Side-chain changes in a minibinder against a bacterial VRR-NUC domain-containing protein

The binder covers a surface of the target, a bacterial VRR-NUC domain-containing protein, where aromatic and aliphatic side chains from strands and loops lie beside a helix bearing both nonpolar and positively charged residues. The binder itself has 71 residues and meets this surface with two helices. All structures and outcomes here are computed predictions, and none has been tested by experiment.

Target sequence: MKGREEQQIQKQILGYLSLKHIFAWRQNSGVFIYQDGKKKRLIRCGTPGVSDIIGFYKNKAFFIEVKTKTGRLTKRQRTFLEAVNKNGQLGVVLRDLKECVELFERWGRGESLESLRRKFR

Starting binder sequence: DDDEEEDEEVLKDMSNLIENLLKIMEKVLKAMMKDPDVSKEEIEEVEKMFIKILRALKEMYENFKKELKKR

A model of the two together, with the target as the first chain:
């Protein structure tokens, strides 16, 4: 049940990012969605990994860990995201689609990575 | 101890992610090249984004590795 809720949130986030033409894919399922407003392309990559969604925006790589409202990062997940953030990229935790929308709206308006990291943890 | 083992596992995760991203890039680009509706420019843009992510991951890997050596 908890794993299914996280998967639904991941799909919603990837769908939103595709709609906004933000380069991203689901690392866990190995699914890449390519869309340019006319035709939706789904490419199965088949590669497991860390972070649920990986993408690129505003010359930065982003790494999203998806959790439910009550979900917690494992130490391994926390260490990875801390390394991402320490190295000038964006590592965040998102708990629903609303947070994803807010993140990319703030980022698109020029909010600093430091501010985004503090908000989405 | 356990913390040192966990950090070494994260370093391995970074290395594995880099290798897997190379495979993902190859599969994605090949699929795009077979699609007649996908332009050369779109393929090049996707390739550039994958390469930028790989460079960021390589830098992260090297910096994390250096930090573990200081401990």
């Amino acid at each position: 049940m908890k794993g299914r809720e996280e998967q639904q949130i991941q799909k919603q986030i990837l769908g939103y990012l595709s709609l906004k033409h933000i380069f991203a894919w689901r690392q866990n399922s190995g699914v890449f969605i390519y869309q340019d407003g006319k035709k939706k392309r789904l490419i199965r990559c088949g590669t497991p990994g860390v972070s649920d969604i990986i993408g690129f925006y505003k010359n930065k790589a982003f790494f999203i860990e998806v959790k439910t409202k009550t979900g917690r990062l494992t130490k391994r997940q926390r260490t990875f995201l801390e390394a991402v953030n320490k190295n000038g990229q964006l590592g965040v935790v998102l708990r629903d689609l609303k947070e994803c929308v807010e993140l990319f709206e703030r980022w698109g308006r020029g909010e600093s990575l430091e501010s985004l990291r503090r908000k989405f943890r | 101890d356990d913390d040192e083992e966990e950090d070494e596992e994260v370093l391995k995760d970074m290395s594995n992610l880099i290798e897997n991203l190379l495979k993902i890039m190859e599969k994605v680009l090949k699929a795009m090249m077979k699609d007649p509706d996908v332009s050369k420019e779109e393929i090049e843009e996707v390739e550039k984004m994958f390469i930028k992510i790989l460079r960021a991951l390589k830098e992260m890997y090297e910096n994390f590795k250096k930090e573990l050596k200081k401990r």

In the starting model, the binder's first helix runs past target K75, R76, F80 and W25. Its second helix crosses target F23, W25 and F56 and reaches A83, K86 and N87. Each variant is made from the best design so far and compared with it.

Problem: What does I24→V, in the binder's first helix, do to the predicted strength of the complex?

Solution: Nothing notable. Binder I24 rests against target C45, whereas the shorter valine only grazes target W25. The C45 contact seems to contribute little, and the starting design stays.

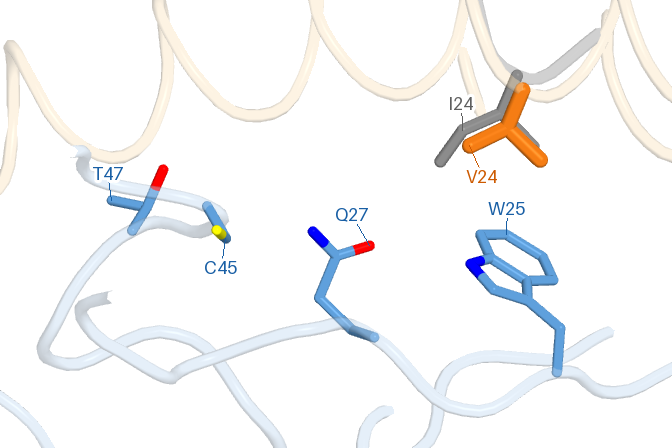
Binder I24→V near target W25, Q27, C45 and T47, with the old side chain gray, the new one orange and target residues blue. Here and below, any dashes link polar atoms that lie close in one sampled model; the text counts only contacts that most of the models share.

Problem: Does the V46→Y variant, altered in the second helix, lose predicted affinity for the target?

Solution: No, predicted affinity is preserved. Valine touches target F23, and the larger tyrosine also reaches F32 and Y34, while binder V38 gains contact with target Y34. The wider footprint brings no clear benefit, so the mutation is not kept.

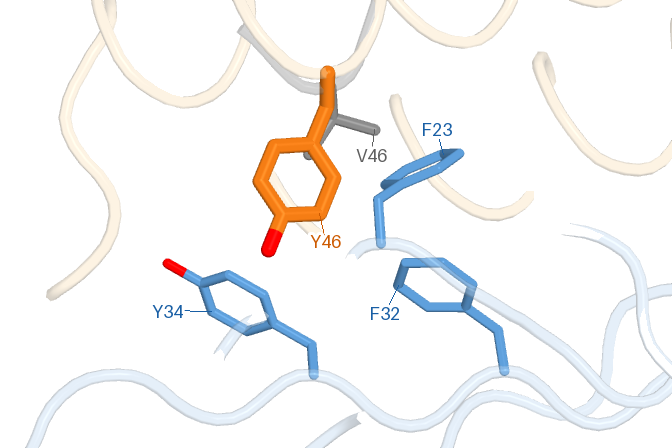
Binder V46→Y with target F23, F32 and Y34.

Problem: Is predicted binding better after I24→R, or not?

Solution: Better, yes, in the model. Binder position 24 trades its contact with target C45 for one with W25, on a strand. Arginine's long chain and flat, charged tip suit the face of an indole ring, which may explain why it helps where the short valine does not. R24 is carried forward.

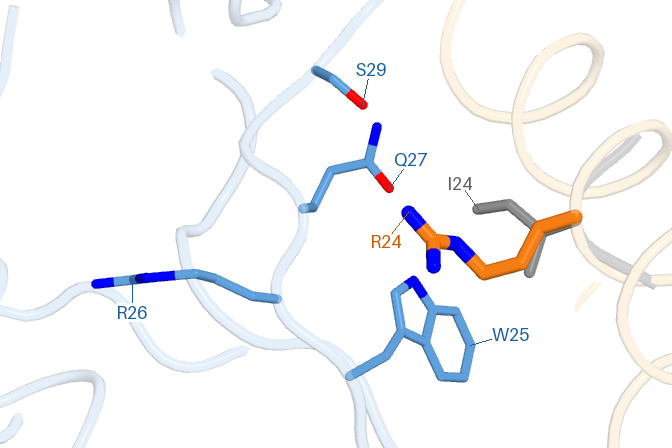
Binder I24→R with target W25, R26, Q27 and S29, the old binder superimposed on the new pose.

Problem: What does V10→N, in the first helix, do to the modelled strength of the complex?

Solution: It weakens the modelled complex greatly. Binder V10 nestles among R76, T79 and F80 on the target helix. The variant cannot be placed reliably, so its contacts are unknown, but a polar amide is plausibly costly to bury where a small nonpolar group fits. V10 stays.

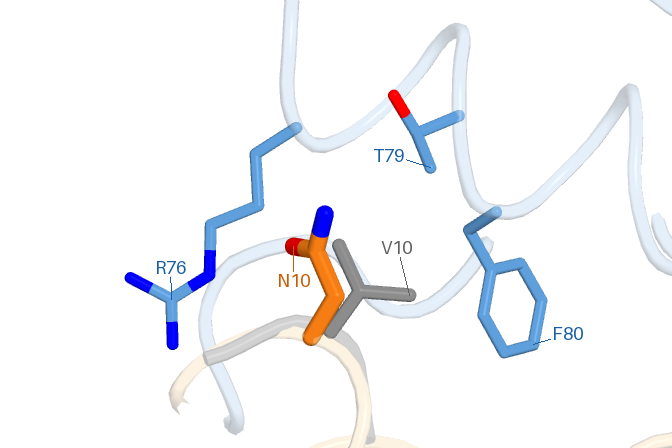
Binder V10→N with target R76, T79 and F80, the variant superimposed on the earlier design's pose.

Problem: Does the variant combining K27→R and F50→Y lose predicted affinity?

Solution: No, it gains predicted affinity. Binder position 27, in the first helix, makes no lasting target contact as either lysine or arginine. Position 50, in the second, lies against target F23 and W25 with either ring. Tyrosine adds a hydroxyl while keeping the aromatic contact, but the contacts do not explain the gain, and neither mutation can be credited alone. Both are carried forward.

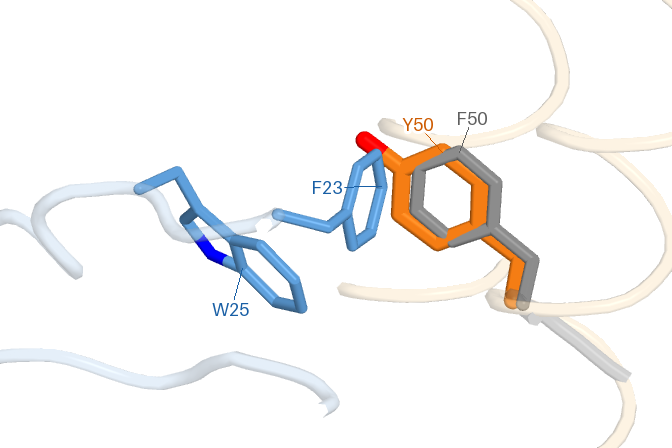
Binder F50→Y with target F23 and W25.

Problem: Is binding expected to be better after L17→F, in the first helix, or not?

Solution: Not. It is expected to be far worse. Binder L17 fits among target Q27, V50, I54 and F80, but phenylalanine retains only Q27 and F80. Binder I53 also loses target F23, although binder D35 and V38 pick up target R41. The rigid ring probably cannot settle into the space that leucine fills, and L17 stays.

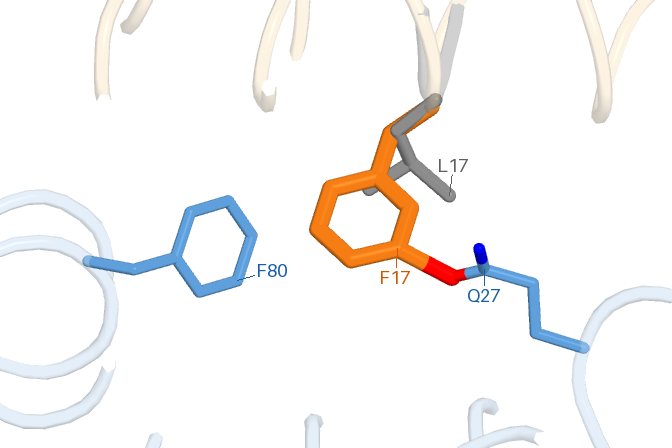
Binder L17→F with target Q27 and F80, the old binder superimposed on the new pose.

Problem: What does M60→Y, in the second helix, do to the predicted strength of the complex?

Solution: It lowers the predicted strength sharply. Binder M60 lies among F80, A83, V84 and N87 of the target helix. No trustworthy arrangement emerges for the tyrosine variant. A reasonable inference is that flexible methionine follows a contour that a broad ring with a polar tip cannot. M60 stays.

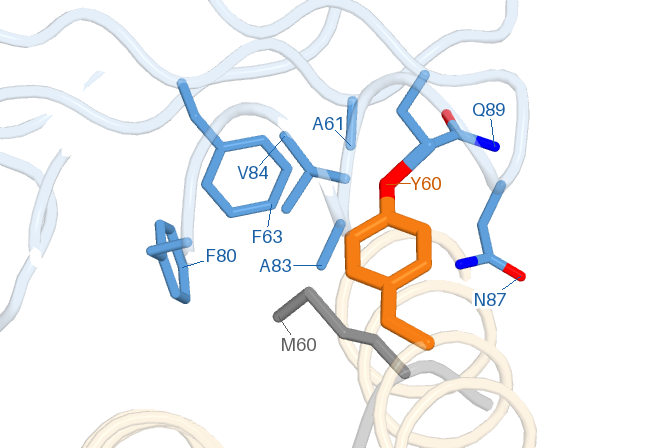
Binder M60→Y with target A61, F63, F80, A83, V84, N87 and Q89.

Problem: Does the variant with D13→E and I53→M lose computed affinity?

Solution: Yes, computed affinity is lost. In the first helix, binder E13 keeps the salt bridge to target R76 but gives up aspartate's contact with target T47. In the second, binder M53 retains target W25, F56 and A61 but loses F23. Binder E6 and E9 also lose interactions with target R76. Both mutations conserve chemical character, so shape may be the issue, though the blame cannot be divided. Neither is kept.

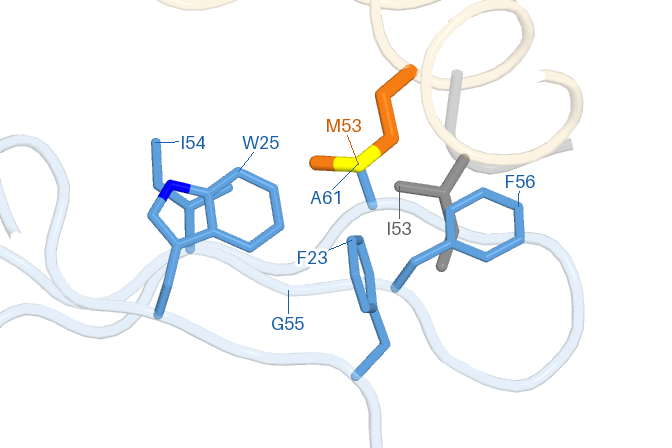
Binder I53→M with target F23, W25, I54, G55, F56 and A61.

Problem: Is predicted binding better after L21→Y, in the first helix, or not?

Solution: Not. The prediction is far worse. Both side chains touch target W25. Elsewhere, binder I53 loses target A61, and binder N63 settles against target N87. These modest shifts do not readily explain so large a drop, though tyrosine's bulk or hydroxyl may be hard to accommodate. L21 stays.

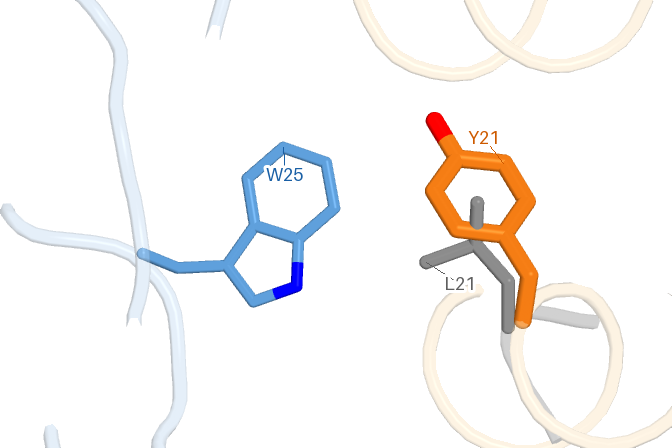
Binder L21→Y with target W25, the old binder superimposed on the new pose.

Problem: What do E6→R and E67→M together do to the modelled strength of the complex?

Solution: Nothing notable. Near the binder's N-terminus, R6 still lies along target K75 and R76, but hydrogen-bonds to target T79 where glutamate bonds to the R76 backbone. Near the C-terminus, binder M67 merely brushes target K86, the salt-bridge partner of E67. Binder D3 also loses its bridge to target K75. These outlying charge pairs appear dispensable, unless opposing effects cancel. Neither mutation is kept.

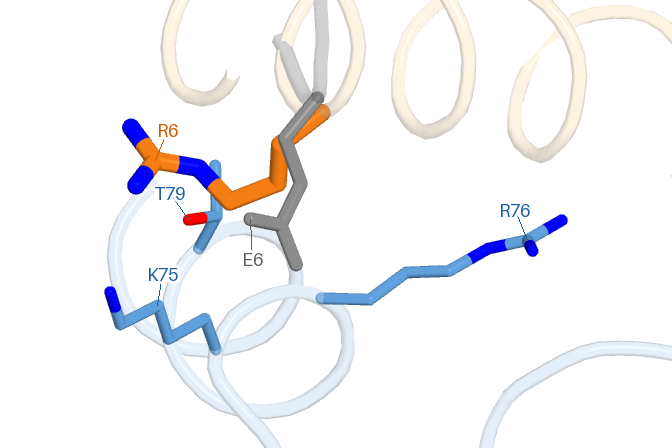
Binder E6→R with target K75, R76 and T79, the old binder superimposed on the new pose.

Problem: Does the R24→K variant lose predicted affinity for the target?

Solution: No, predicted affinity is preserved. Lysine lies against target W25 as arginine does. Taken with isoleucine and valine at this binder position, the result suggests that a long, positively charged side chain matters more than the exact group at its tip. The best design so far retains R24.

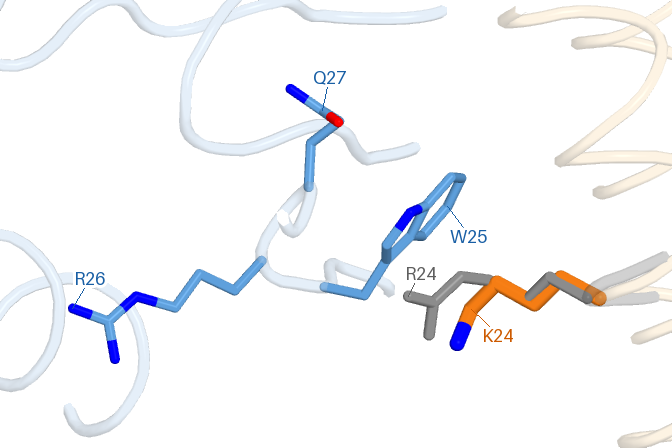
Binder R24→K with target W25, R26 and Q27.

Problem: Is computed binding better after Y50→W, or not?

Solution: Not. Computed binding is worse. Tryptophan still meets target F23 and W25, while distant binder E6 loses its contact and backbone hydrogen bond with target R76. The local contacts offer no explanation, but the fused rings may be too large for a site that accepts phenylalanine and tyrosine. Y50 stays.

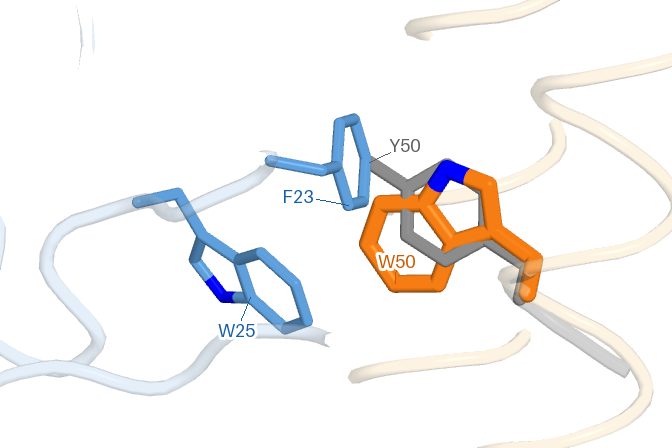
Binder Y50→W with target F23 and W25.

Problem: What does M14→H, in the first helix, do to the predicted strength of the complex?

Solution: It is predicted to weaken it greatly. Histidine touches target F80 as methionine does, but binder V10 loses F80 and binder E6 loses its hold on target R76. A stiff, polar ring probably suits this nonpolar patch poorly and disturbs the neighboring turns of the binder helix. M14 stays.

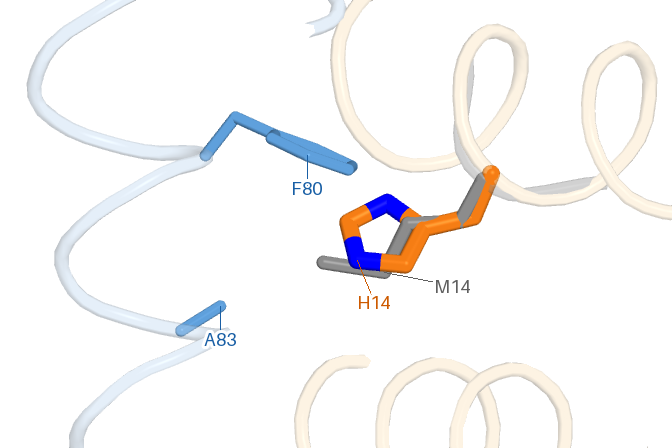
Binder M14→H with target F80 and A83.

Problem: Does the variant with E6→D and M49→Q lose modelled affinity?

Solution: No, modelled affinity holds about level. The shorter binder D6 forms a salt bridge with target K75 and no longer reaches R76. In the second helix, binder Q49 keeps methionine's contact with target F23 but not with F56. Binder I53 gains target G55, and binder K52 loses its hydrogen bond to target N59. Both mutated positions seem tolerant, at least in combination, and the best design so far is unchanged.

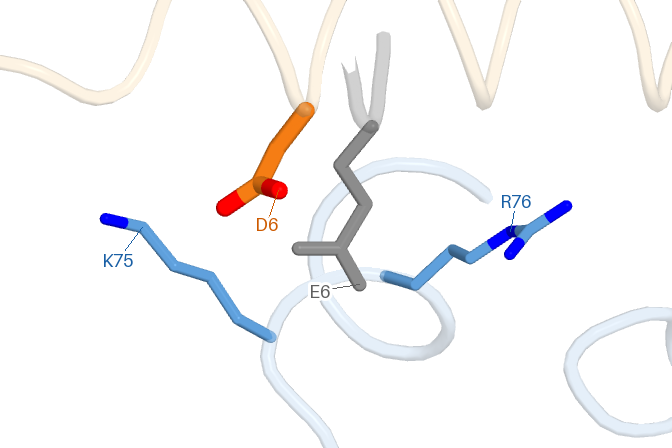
Binder E6→D with target K75 and R76.

Problem: Is predicted binding better after D13→L together with M14→F, or not?

Solution: Not. Predicted binding is far worse. Binder L13 touches target R76 but cannot form aspartate's salt bridge, and it no longer meets target T47. Binder F14 spreads from target F80 to A83, while binder M60 leaves both for target F63 and Q89. Binder E6 also loses a contact with target R76. The missing charge pair and crowding by the ring could both contribute, and neither mutation is kept.

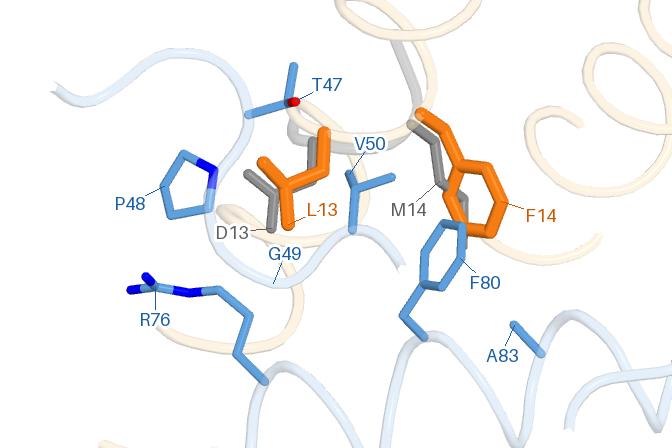
Binder D13→L and M14→F with target T47, P48, G49, V50, R76, F80 and A83.

Problem: What does K52→Q, in the second helix, do to the computed strength of the complex?

Solution: It strengthens the computed complex. Glutamine keeps lysine's contact with target F56 and lacks its hydrogen bond to target N59, so the contacts do not account for the gain. Removing a positive charge near a lysine-rich stretch of the target may help. Q52 is carried forward.

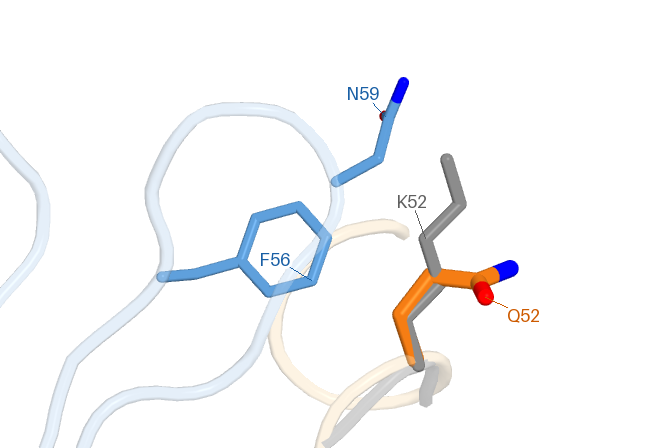
Binder K52→Q with target F56 and N59.

Problem: Does the variant with M14→F alone lose predicted affinity?

Solution: Yes, predicted affinity is lost. Phenylalanine again adds target A83 to the F80 contact, and binder M60 again moves from those residues to target F63 and Q89. The ring apparently displaces M60 from its place. The drop is smaller than with D13→L included, which hints that binder D13 matters too, although the two backgrounds differ at position 52. M14 stays.

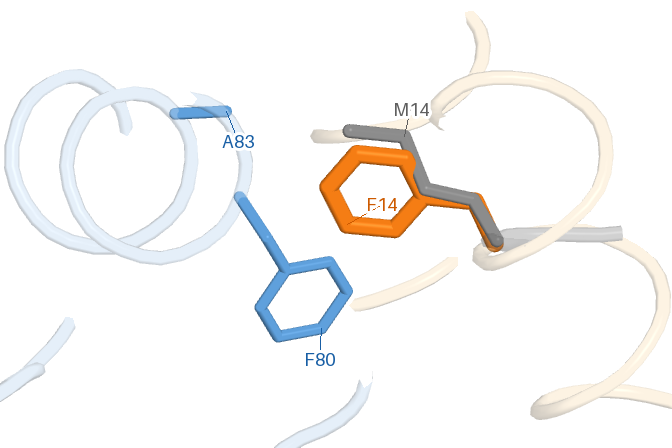
Binder M14→F with target F80 and A83.

The best design overall carries I24→R, K27→R, F50→Y and K52→Q. It is predicted to bind far better than the starting design, and its interface is modelled with confidence.

Final binder sequence: DDDEEEDEEVLKDMSNLIENLLKRMERVLKAMMKDPDVSKEEIEEVEKMYIQILRALKEMYENFKKELKKR

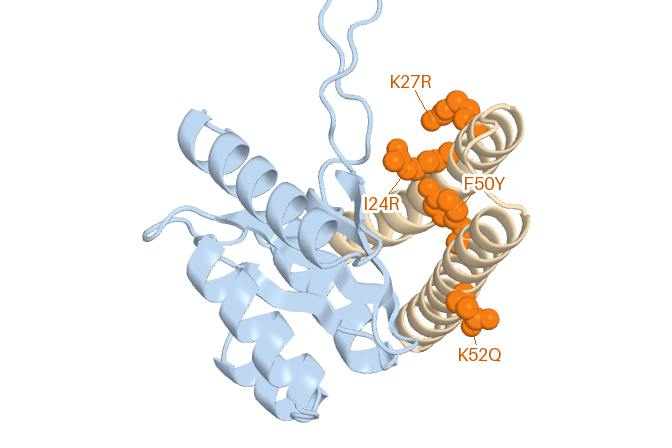
The whole final complex, with the target pale blue, the binder pale orange and the side chains that differ from the start as orange spheres.

The predictions favor a binder whose interface rests on closely fitted nonpolar side chains: valine at 10, methionine at 14 and 60, and leucine at 17 around target F80, with leucine at 21 against target W25. They also favor a long, positive side chain at binder position 24 beside W25, and a single aromatic ring at 50 against target F23 and W25, with tyrosine supported as a pair with binder R27. Glutamine is preferred to lysine at binder position 52. Binder D13, paired with target R76, and binder I53, among the target's aromatic rings, are worth retaining, though that evidence comes from double mutations.

Binder positions 6, 46, 49 and 67 appear more forgiving. What the predictions disfavor is a polar replacement at 10 or 14, a ring at 14, 17, 21 or 60, and a larger ring at 50. On this surface, a side chain's modelled fit counts for more than its size.